Engineer: The target is a protease complex subunit of the PrcB family from Actinomycetota, or possibly one domain of it: MLTLLIAGRLVYTQVWGMGSERPIDWQDVTHRMGTIEFTRRVQGVYHSRASFERLVEATMPGRAPKPPPHDWAHDQIVVIALGPRSSTGYSLRILSVVERRRGIYVDAREKTPSLGESVTARVTYVYRLLSMPGKAKPVYVKLQGR
The starting minibinder has 76 residues: MDEKAEELQEQYREAFAAAKGNEEAEEILDDLLNPFYDYVIREDDDDDDDFEMTDSEYALFALALKLIDKELKKLQ

A model of the two together, with the target as the first chain:
């Protein structure tokens, strides 16, 4: 009885996983360039170097950090920015990035300073740049609650 | 409901395929889709894994795809 149930679960999971959801080869590339001072919430998907560079230049006119080499022929950049914060201790954590039939789904959560954490009072900018294969489907970002 | 989502997905695939490998076309794709992404961000919910657009979001996405198709046709 138990052996048949376990075997059935394994077969079901294998078949279901093959057709509905799979990991995508993504990388956090935020560190590959200087800080981008996003003063507002930004969410975007960039398939073109020119459109990404326009975003960064518009954000920091005359002071835009230079993007590193990126394989724009095969990869896209996803920008997730939450805007400024008043201290250190904030960051954006990427919980998962998965490909499904209707889109690529990014789960993210903002870390806020822990109780008792020592922080420096200065303006900081909470964002991530994610590199992943370009797919013919939209990218959806879900920001988990605090 | 599912038919609407499938139609939009097909339109997206066509736009992406038409733009692939052409830098100007990829700029058009980005320029017209990114306002959609800026307009909508999902706060967390107890809802399951599926993302479902509201009627307003469907309308904006469909408009963006229609504008992309129009602009890409000018390149050909």
């Amino acid at each position: 009885m138990l052996t048949l149930l376990i075997a059935g679960r394994l077969v079901y999971t294998q078949v279901w996983g093959m057709g509905s959801e799979r990991p995508i080869d993504w990388q956090d590339v935020t560190h590959r360039m200087g800080t981008i001072e996003f003063t507002r919430r930004v969410q975007g998907v960039y398939h073109s170097r020119a459109s990404f560079e326009r975003l960064v230049e518009a954000t920091m006119p005359g002071r835009a950090p230079k993007p590193p080499p990126h394989d724009w022929a095969h990869d896209q950049i996803v920008v997730i920015a939450l805007g400024p914060r008043s201290s250190t201790g904030y960051s954006l954590r990427i919980l998962s990035v998965v490909e499904r039939r209707r889109g690529i789904y990014v789960d993210a959560r903002e870390k806020t300073p822990s109780l008792g954490e020592s922080v420096t009072a200065r303006v900081t900018y909470v964002y991530r740049l994610l590199s992943m294969p370009g797919k013919a489907k939209p990218v959806y970002v879900k920001l988990q609650g605090r | 409901m599912d038919e609407k989502a499938e139609e939009l997905q097909e339109q997206y695939r066509e736009a992406f395929a038409a733009a692939k490998g052409n830098e100007e076309a990829e700029e058009i794709l980005d320029d017209l889709l990114n306002p959609f992404y800026d307009y909508v961000i999902r706060e967390d919910d107890d809802d399951d894994d599926d993302f479902e657009m509201t009627d307003s979001e469907y309308a904006l996405f469909a408009l963006a795809l229609k504008l992309i198709d129009k602009e890409l046709k000018k390149l050909q």
Where does it sit?

Analyst: All structures and binding effects here are computed, not measured. The binder's first helix lies against target Arg102 and the Gly134–Pro138 loop. Its second runs along target Arg40–Arg54, and the following loop reaches target Tyr140 and Leu143.

Engineer: Do Phe16Ser, Glu43Trp and Asp44Gln leave binding intact?

Analyst: No, predicted binding suffers badly. In the first helix, Phe16 packs against target His47 and Gly134–Ala136; little serine reaches only Ala136. In the loop, Gln44 loses a backbone hydrogen bond to target Leu143. Trp43 gains packing around target Ile80, apparently too little to compensate.

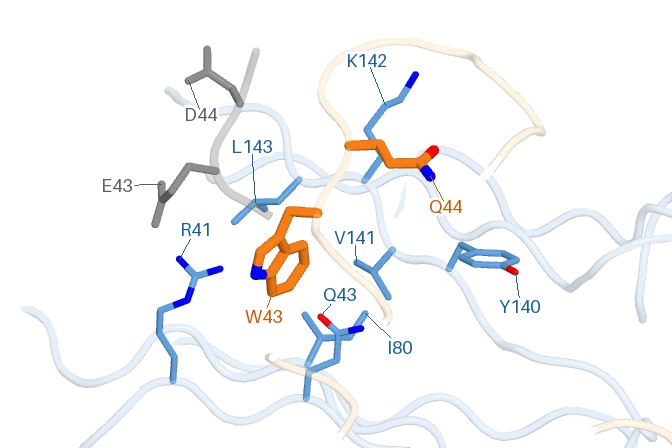
Glu43Trp and Asp44Gln near target Ile80 and Leu143, with the old binder overlaid on the new pose: old side chains gray, new orange, target residues blue. The close-ups each come from a single predicted structure, whose polar contacts are dashed; only those that persist from model to model count as bonds in the text.

Engineer: Do Tyr37Leu, Arg42Glu and Asp44Asn undermine what the working design does well?

Analyst: Yes, the prediction worsens. Tyr37, in the second helix, packs against target Gly44, Val45 and Pro138 and hydrogen-bonds to Val139's backbone; leucine only grazes the surface. Both loop positions also lose backbone bonds to target Leu143, so the cause may be shared.

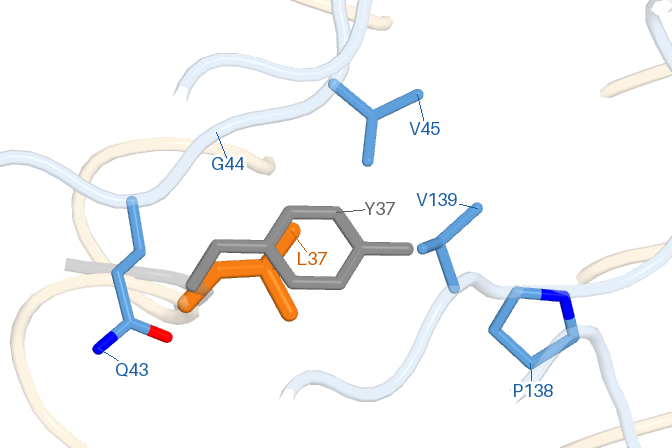
Tyr37Leu beside target Gly44, Val45, Pro138 and Val139.

Engineer: Are Gln9Leu, Asp38Gln and Arg42Asp likely to reinforce the interaction?

Analyst: No, it is likely much weakened, with no reliable pose predicted. The original residues bond to target Ala136, Arg40 and Leu143 respectively, but without a pose the decisive change is unclear.

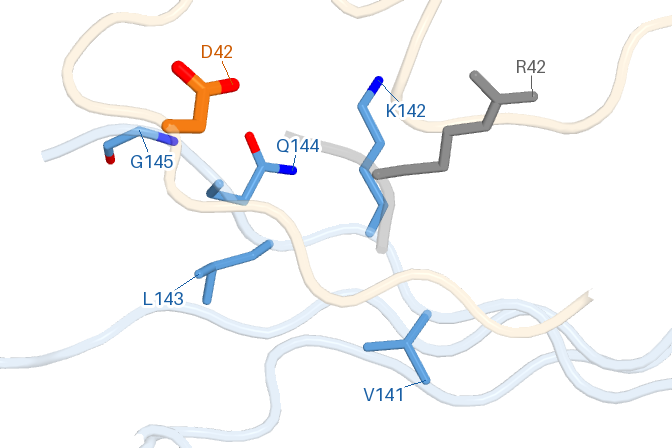
Arg42Asp overlaid on the earlier pose near target Val141–Gly145.

Engineer: How do Glu26Asp, Glu27Arg and Asp49Ala affect the bound state?

Analyst: It is predicted to be strongly destabilised, with no dependable placement. Glu27, in the second helix, forms a salt bridge with target Arg54, which arginine could repel. That is a plausible cause, since the other two positions make little contact.

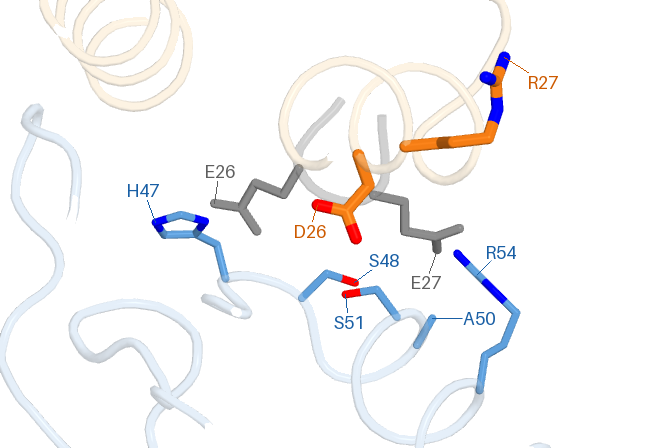
Glu27Arg and Glu26Asp overlaid on the earlier pose near target His47 and Arg54.

Engineer: Can the Phe16Tyr variant out-bind the working design?

Analyst: Yes, it is predicted to, and becomes the working design. Tyrosine keeps the ring's packing on target His47 and Gly134–Ala136. Its hydroxyl makes no evident new bond, and binder Gln9 loses one, so the contacts don't explain the gain.

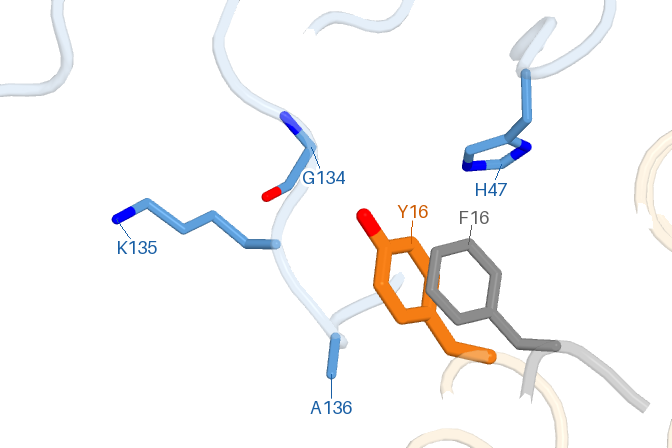
Phe16Tyr against target His47 and Gly134–Ala136.

Engineer: Do Ala5Glu, Leu29Phe and Ile41Phe preserve binding?

Analyst: Yes, and they improve it in the prediction, so all three carry forward. The loop's Ile41 touches target Arg41 and Gln43; the larger phenylalanine also reaches Val42, Ile80, Leu82 and Leu143, a hydrophobic patch suited to a ring. Glu5 brings an acid against target Arg102, while Phe29 keeps the contact with target His47. No single edit can take the credit.

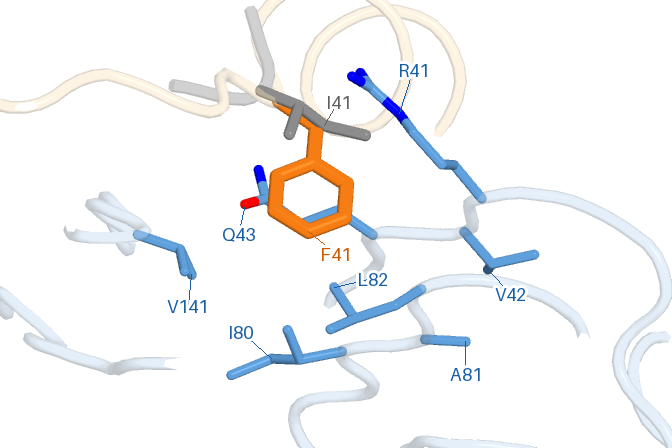
Ile41Phe among target Val42, Ile80 and Leu82.

Engineer: Do Asp38Gln, Glu52Pro and Met53Phe undercut the working design?

Analyst: No, the variant is predicted to keep pace, and the working design stays. Neutral Gln38, in the second helix, loses the salt bridge to target Arg40 but hydrogen-bonds to the backbone of Arg41 and Gln43. Pro52 and Phe53 add packing on target Tyr140, without net benefit.

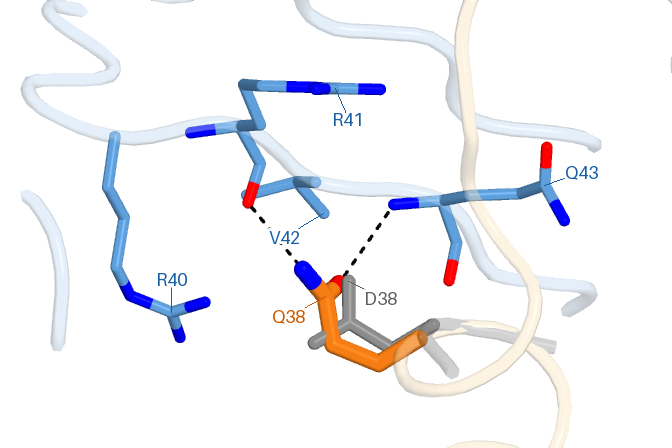
Asp38Gln beside target Arg40–Gln43.

Engineer: Would Asp30Ser, Phe51Met and Phe61Pro strengthen the interaction?

Analyst: No, it is likely far weaker. Asp30, in the second helix, accepts hydrogen bonds from target His47, Ser48 and Ser51; serine keeps only the bond to His47's backbone. The two phenylalanines' packing on target Tyr105, Tyr140 and Pro138 disappears, and proline may also distort the third helix.

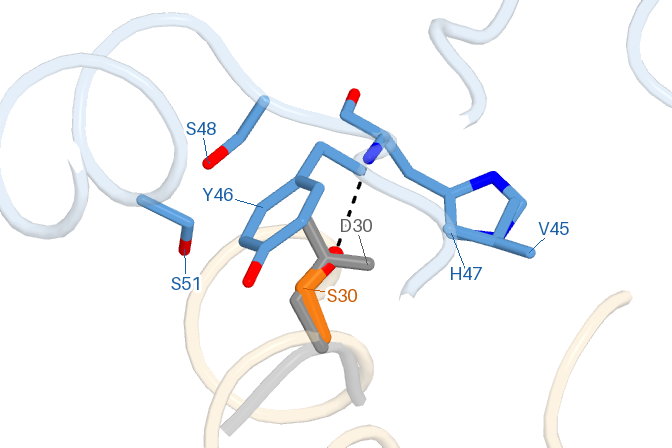
Asp30Ser beside target His47, Ser48 and Ser51.

Engineer: What does Tyr16Trp do to the bound state?

Analyst: Its predicted stability is about unchanged, so tyrosine stays. Tryptophan retains packing on target Lys135 and Ala136 and adds a hydrogen bond to Lys135's backbone. There seems to be room for a bigger ring, but no reward.

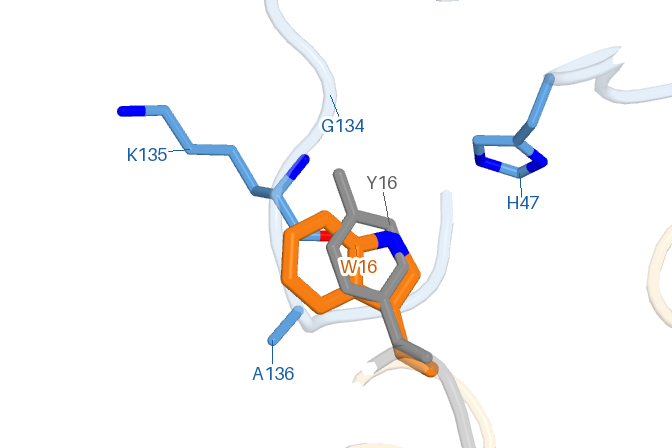
Tyr16Trp against target Lys135 and Ala136.

Engineer: Can Tyr12Gln, Arg13Ile and Asn34Ala beat the working design?

Analyst: No, they fall short in the prediction. Tyr12 covers target Ala136–Pro138, whereas glutamine reaches only Ala136, which Ile13 merely brushes. Ala34 lacks asparagine's amide, losing the hydrogen bond to target Val45's backbone along with packing on Gly44 and Tyr46. Both helices thus give up contact.

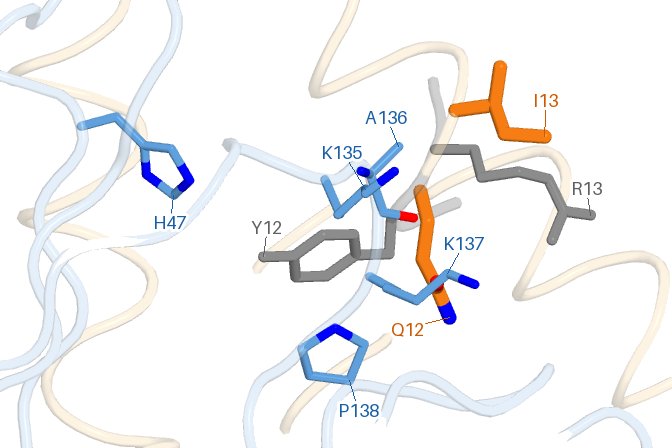
Tyr12Gln and Arg13Ile beside target Ala136–Pro138.

Engineer: Does binding survive Gln9Ala, Lys20Glu and Asp38Gln?

Analyst: Yes, predicted binding is essentially untouched, and the edits are not kept. Ala9 loses contact with target Arg101 and Arg102, Glu20 drops a hydrogen bond to target Ala73, and Gln38 again trades its salt bridge for backbone bonding. These contacts look dispensable, though gains elsewhere may compensate.

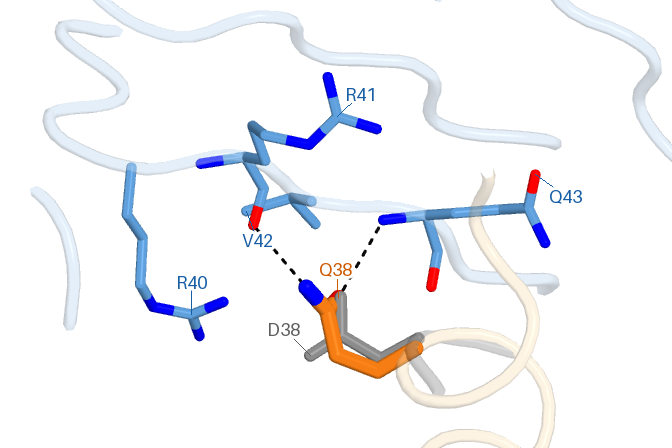
Asp38Gln near target Arg40, Arg41 and Gln43.

Engineer: Does Glu26Phe undermine the working design?

Analyst: No, the prediction stays about level, so Glu26 remains. Glutamate in this second-helix position skims target His47 and Ser48. Phenylalanine packs on His47, but binder Lys20 loses its bond to target Ala73, and no advantage emerges.

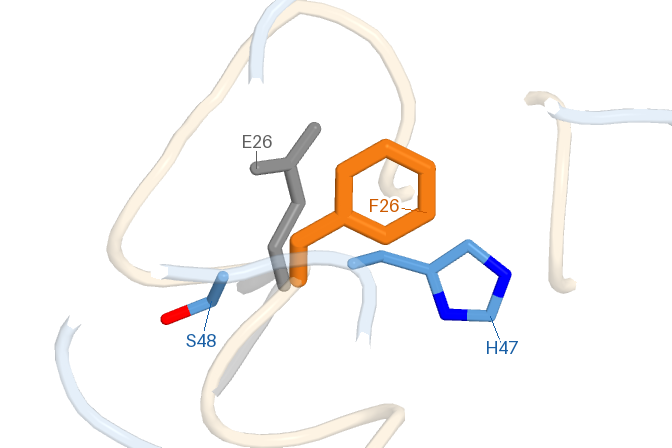
Glu26Phe beside target His47 and Ser48.

Engineer: Are Gln9Ala, Asp49Ser and Ala59Lys likely to reinforce the interaction?

Analyst: Yes, it is likely reinforced, and this becomes the working design. Loop position 49 switches from a backbone bond with target Arg100 to backbone and side-chain bonds with Lys142. Binder Asp44 gains a backbone bond to target Gly145, suggesting a better-seated loop. Ala9 loses the bond to target Arg101 but packs on Arg102, and Lys59 makes no lasting contact. Their separate contributions are unknown.

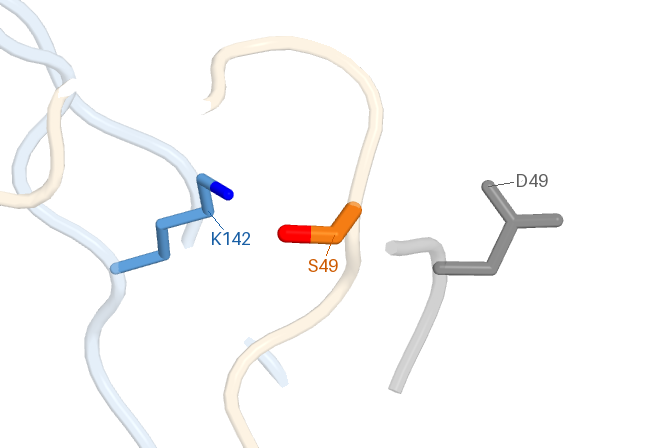
Asp49Ser near target Lys142, with the old binder overlaid on the new pose.

Engineer: How does Tyr37Leu alone affect the bound state?

Analyst: The modelled complex is destabilised. Leucine still packs on target Gln43 and Val45, but the hydrogen bonds to Gln43 and Val139 vanish. Hydrophobic bulk seems insufficient here: tyrosine's reach and hydroxyl probably help link two target strands.

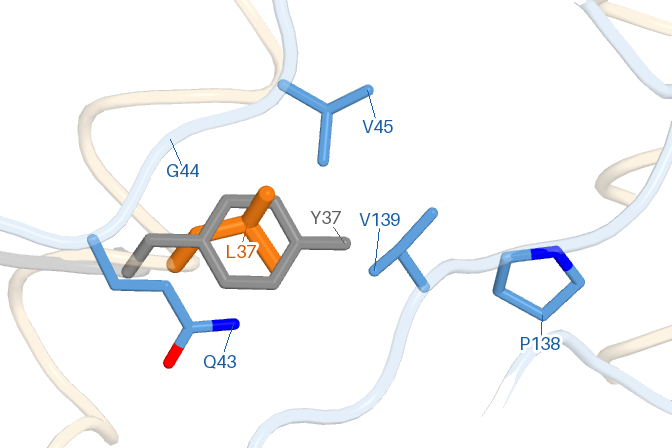
Tyr37Leu near target Gln43, Val45 and Val139.

Engineer: Can Tyr37Leu with Glu6Asp and Glu26Val out-bind the working design?

Analyst: No, it is predicted to fall short. Asp6 retains the salt bridges to target Arg101 and Arg102, and Val26 adds packing on target His47 and Ser48. Leu37 loses the same hydrogen bonds, probably the main cost given its effect alone.

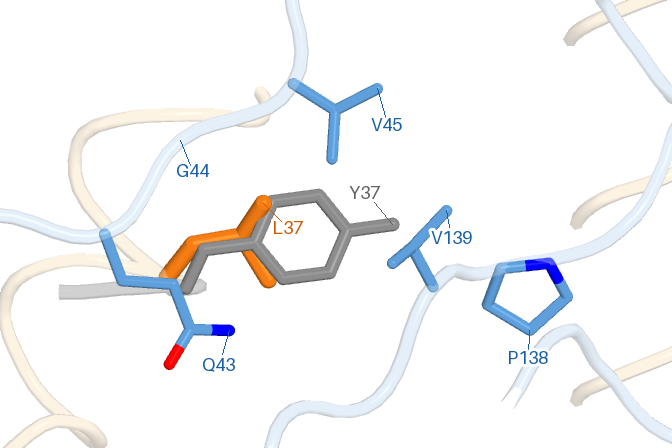
Tyr37Leu beside target Gln43–Val45 and Val139.

Engineer: Do Asp2Glu, Arg13Ala and Asp38Gln leave binding intact?

Analyst: Yes, predicted binding hardly moves, and the working design stands. The longer Glu2 packs on target Arg102, and position 13 only grazes target Ala136 either way. Gln38 again forgoes the bridge to target Arg40 while holding the neighbouring backbone, suggesting that charge is optional here.

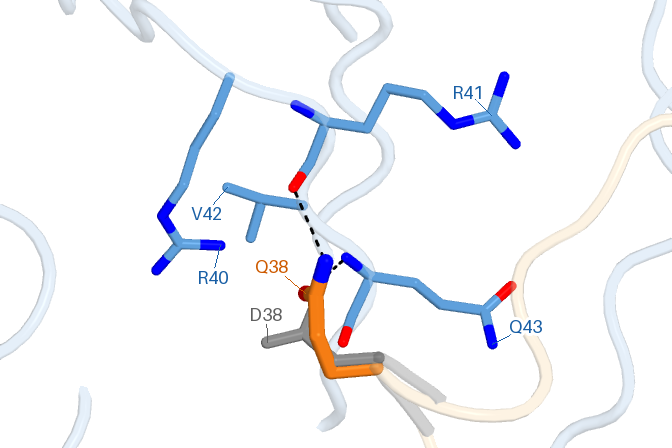
Asp38Gln alongside target Arg40, Val42 and Gln43.

Engineer: Do Glu6Arg, Glu26Lys and Asn34Lys undermine the working design?

Analyst: Yes, severely: the prediction finds no convincing bound arrangement. Arg6 replaces an acid paired with target Arg101 and Arg102, inviting repulsion, and Lys26 adds more positive charge. Lys34 may be too long for asparagine's place against target Gly44–Tyr46. These remain inferences from the earlier pose.

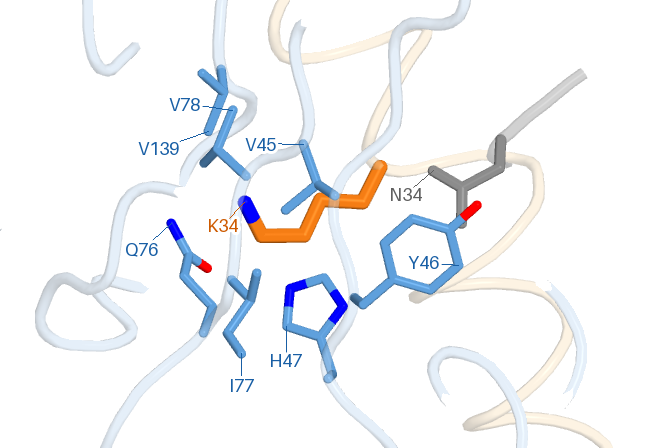
Asn34Lys overlaid on the earlier pose near target Val45 and Tyr46.

Engineer: Would Glu6Asp, Ala17Lys and Phe51Asp reinforce the interaction?

Analyst: No, it is likely weakened. Asp6 keeps its salt bridges, and position 17 stays out of steady contact. That points toward the loop, where Asp51 gives up ring packing on target Tyr140 and only brushes Arg100.

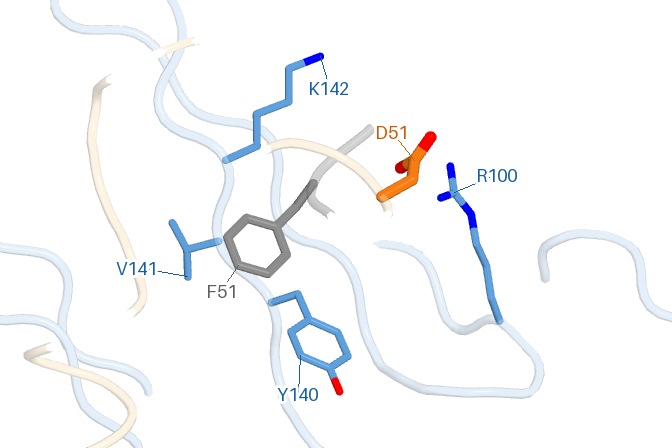
Phe51Asp near target Arg100 and Tyr140.

Engineer: How do Glu5Trp, Asp46Glu and Asp50Glu affect the bound state?

Analyst: It is predicted to be destabilised. Trp5 packs on target Arg102 and Tyr140 but loses the salt bridge to Arg102. Glu46 loses a backbone bond to target Lys142, and Glu50 the bridge to target Arg100. Both loop edits keep their charge, so side-chain length may matter too.

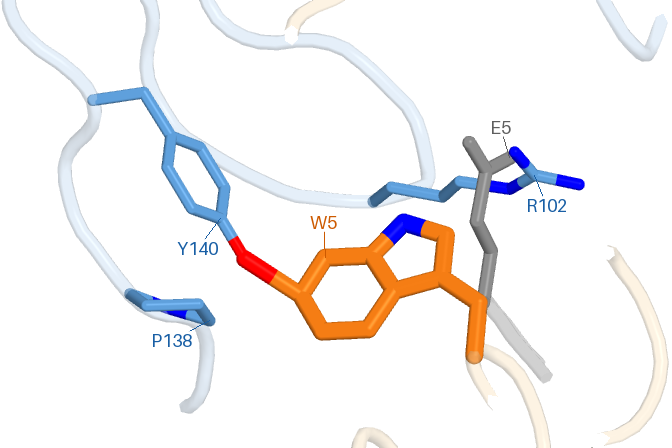
Glu5Trp near target Arg102, Pro138 and Tyr140.

Engineer: Which design comes out best?

Analyst: The one carrying Ala5Glu, Gln9Ala, Phe16Tyr, Leu29Phe, Ile41Phe, Asp49Ser and Ala59Lys. It has a confidently modelled interface and is predicted to bind far better than the start: MDEKEEELAEQYREAYAAAKGNEEAEEIFDDLLNPFYDYVFREDDDDDSDFEMTDSEYKLFALALKLIDKELKKLQ

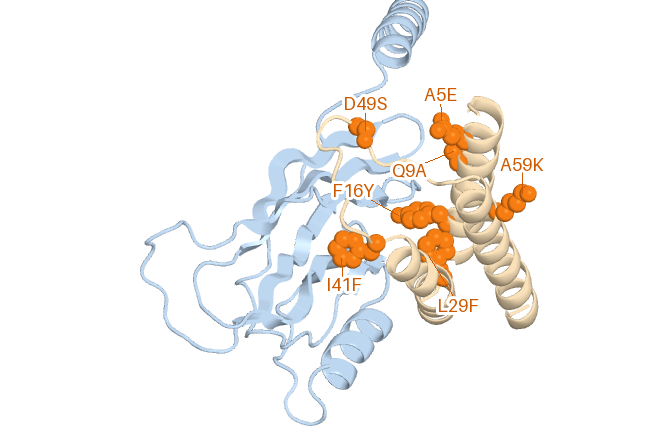
The final complex, target pale blue and binder pale orange, with side chains that differ from the start as orange spheres.

Engineer: What does this target want from a binder?

Analyst: The predictions favor aromatic packing supported by hydrogen bonds and acidic side chains. The clearest single-edit evidence supports tyrosine over leucine at binder position 37, and tyrosine or tryptophan at 16. Grouped edits suggest rings at 12 against target Pro138, 41 against Ile80 and Leu82, and 51 against Tyr140.

They also favor Asp30 and Asn34 bonding along target Val45–Ser51, a loop holding target Lys142–Gly145 through Asp44, Asp46 and Ser49, and acids at binder positions 5, 6, 27 and 50 facing target arginines. Position 38 tolerates aspartate or glutamine. Avoid stripping away those rings, disturbing the loop's backbone bonds, or placing positive charge opposite target Arg54, Arg101 and Arg102.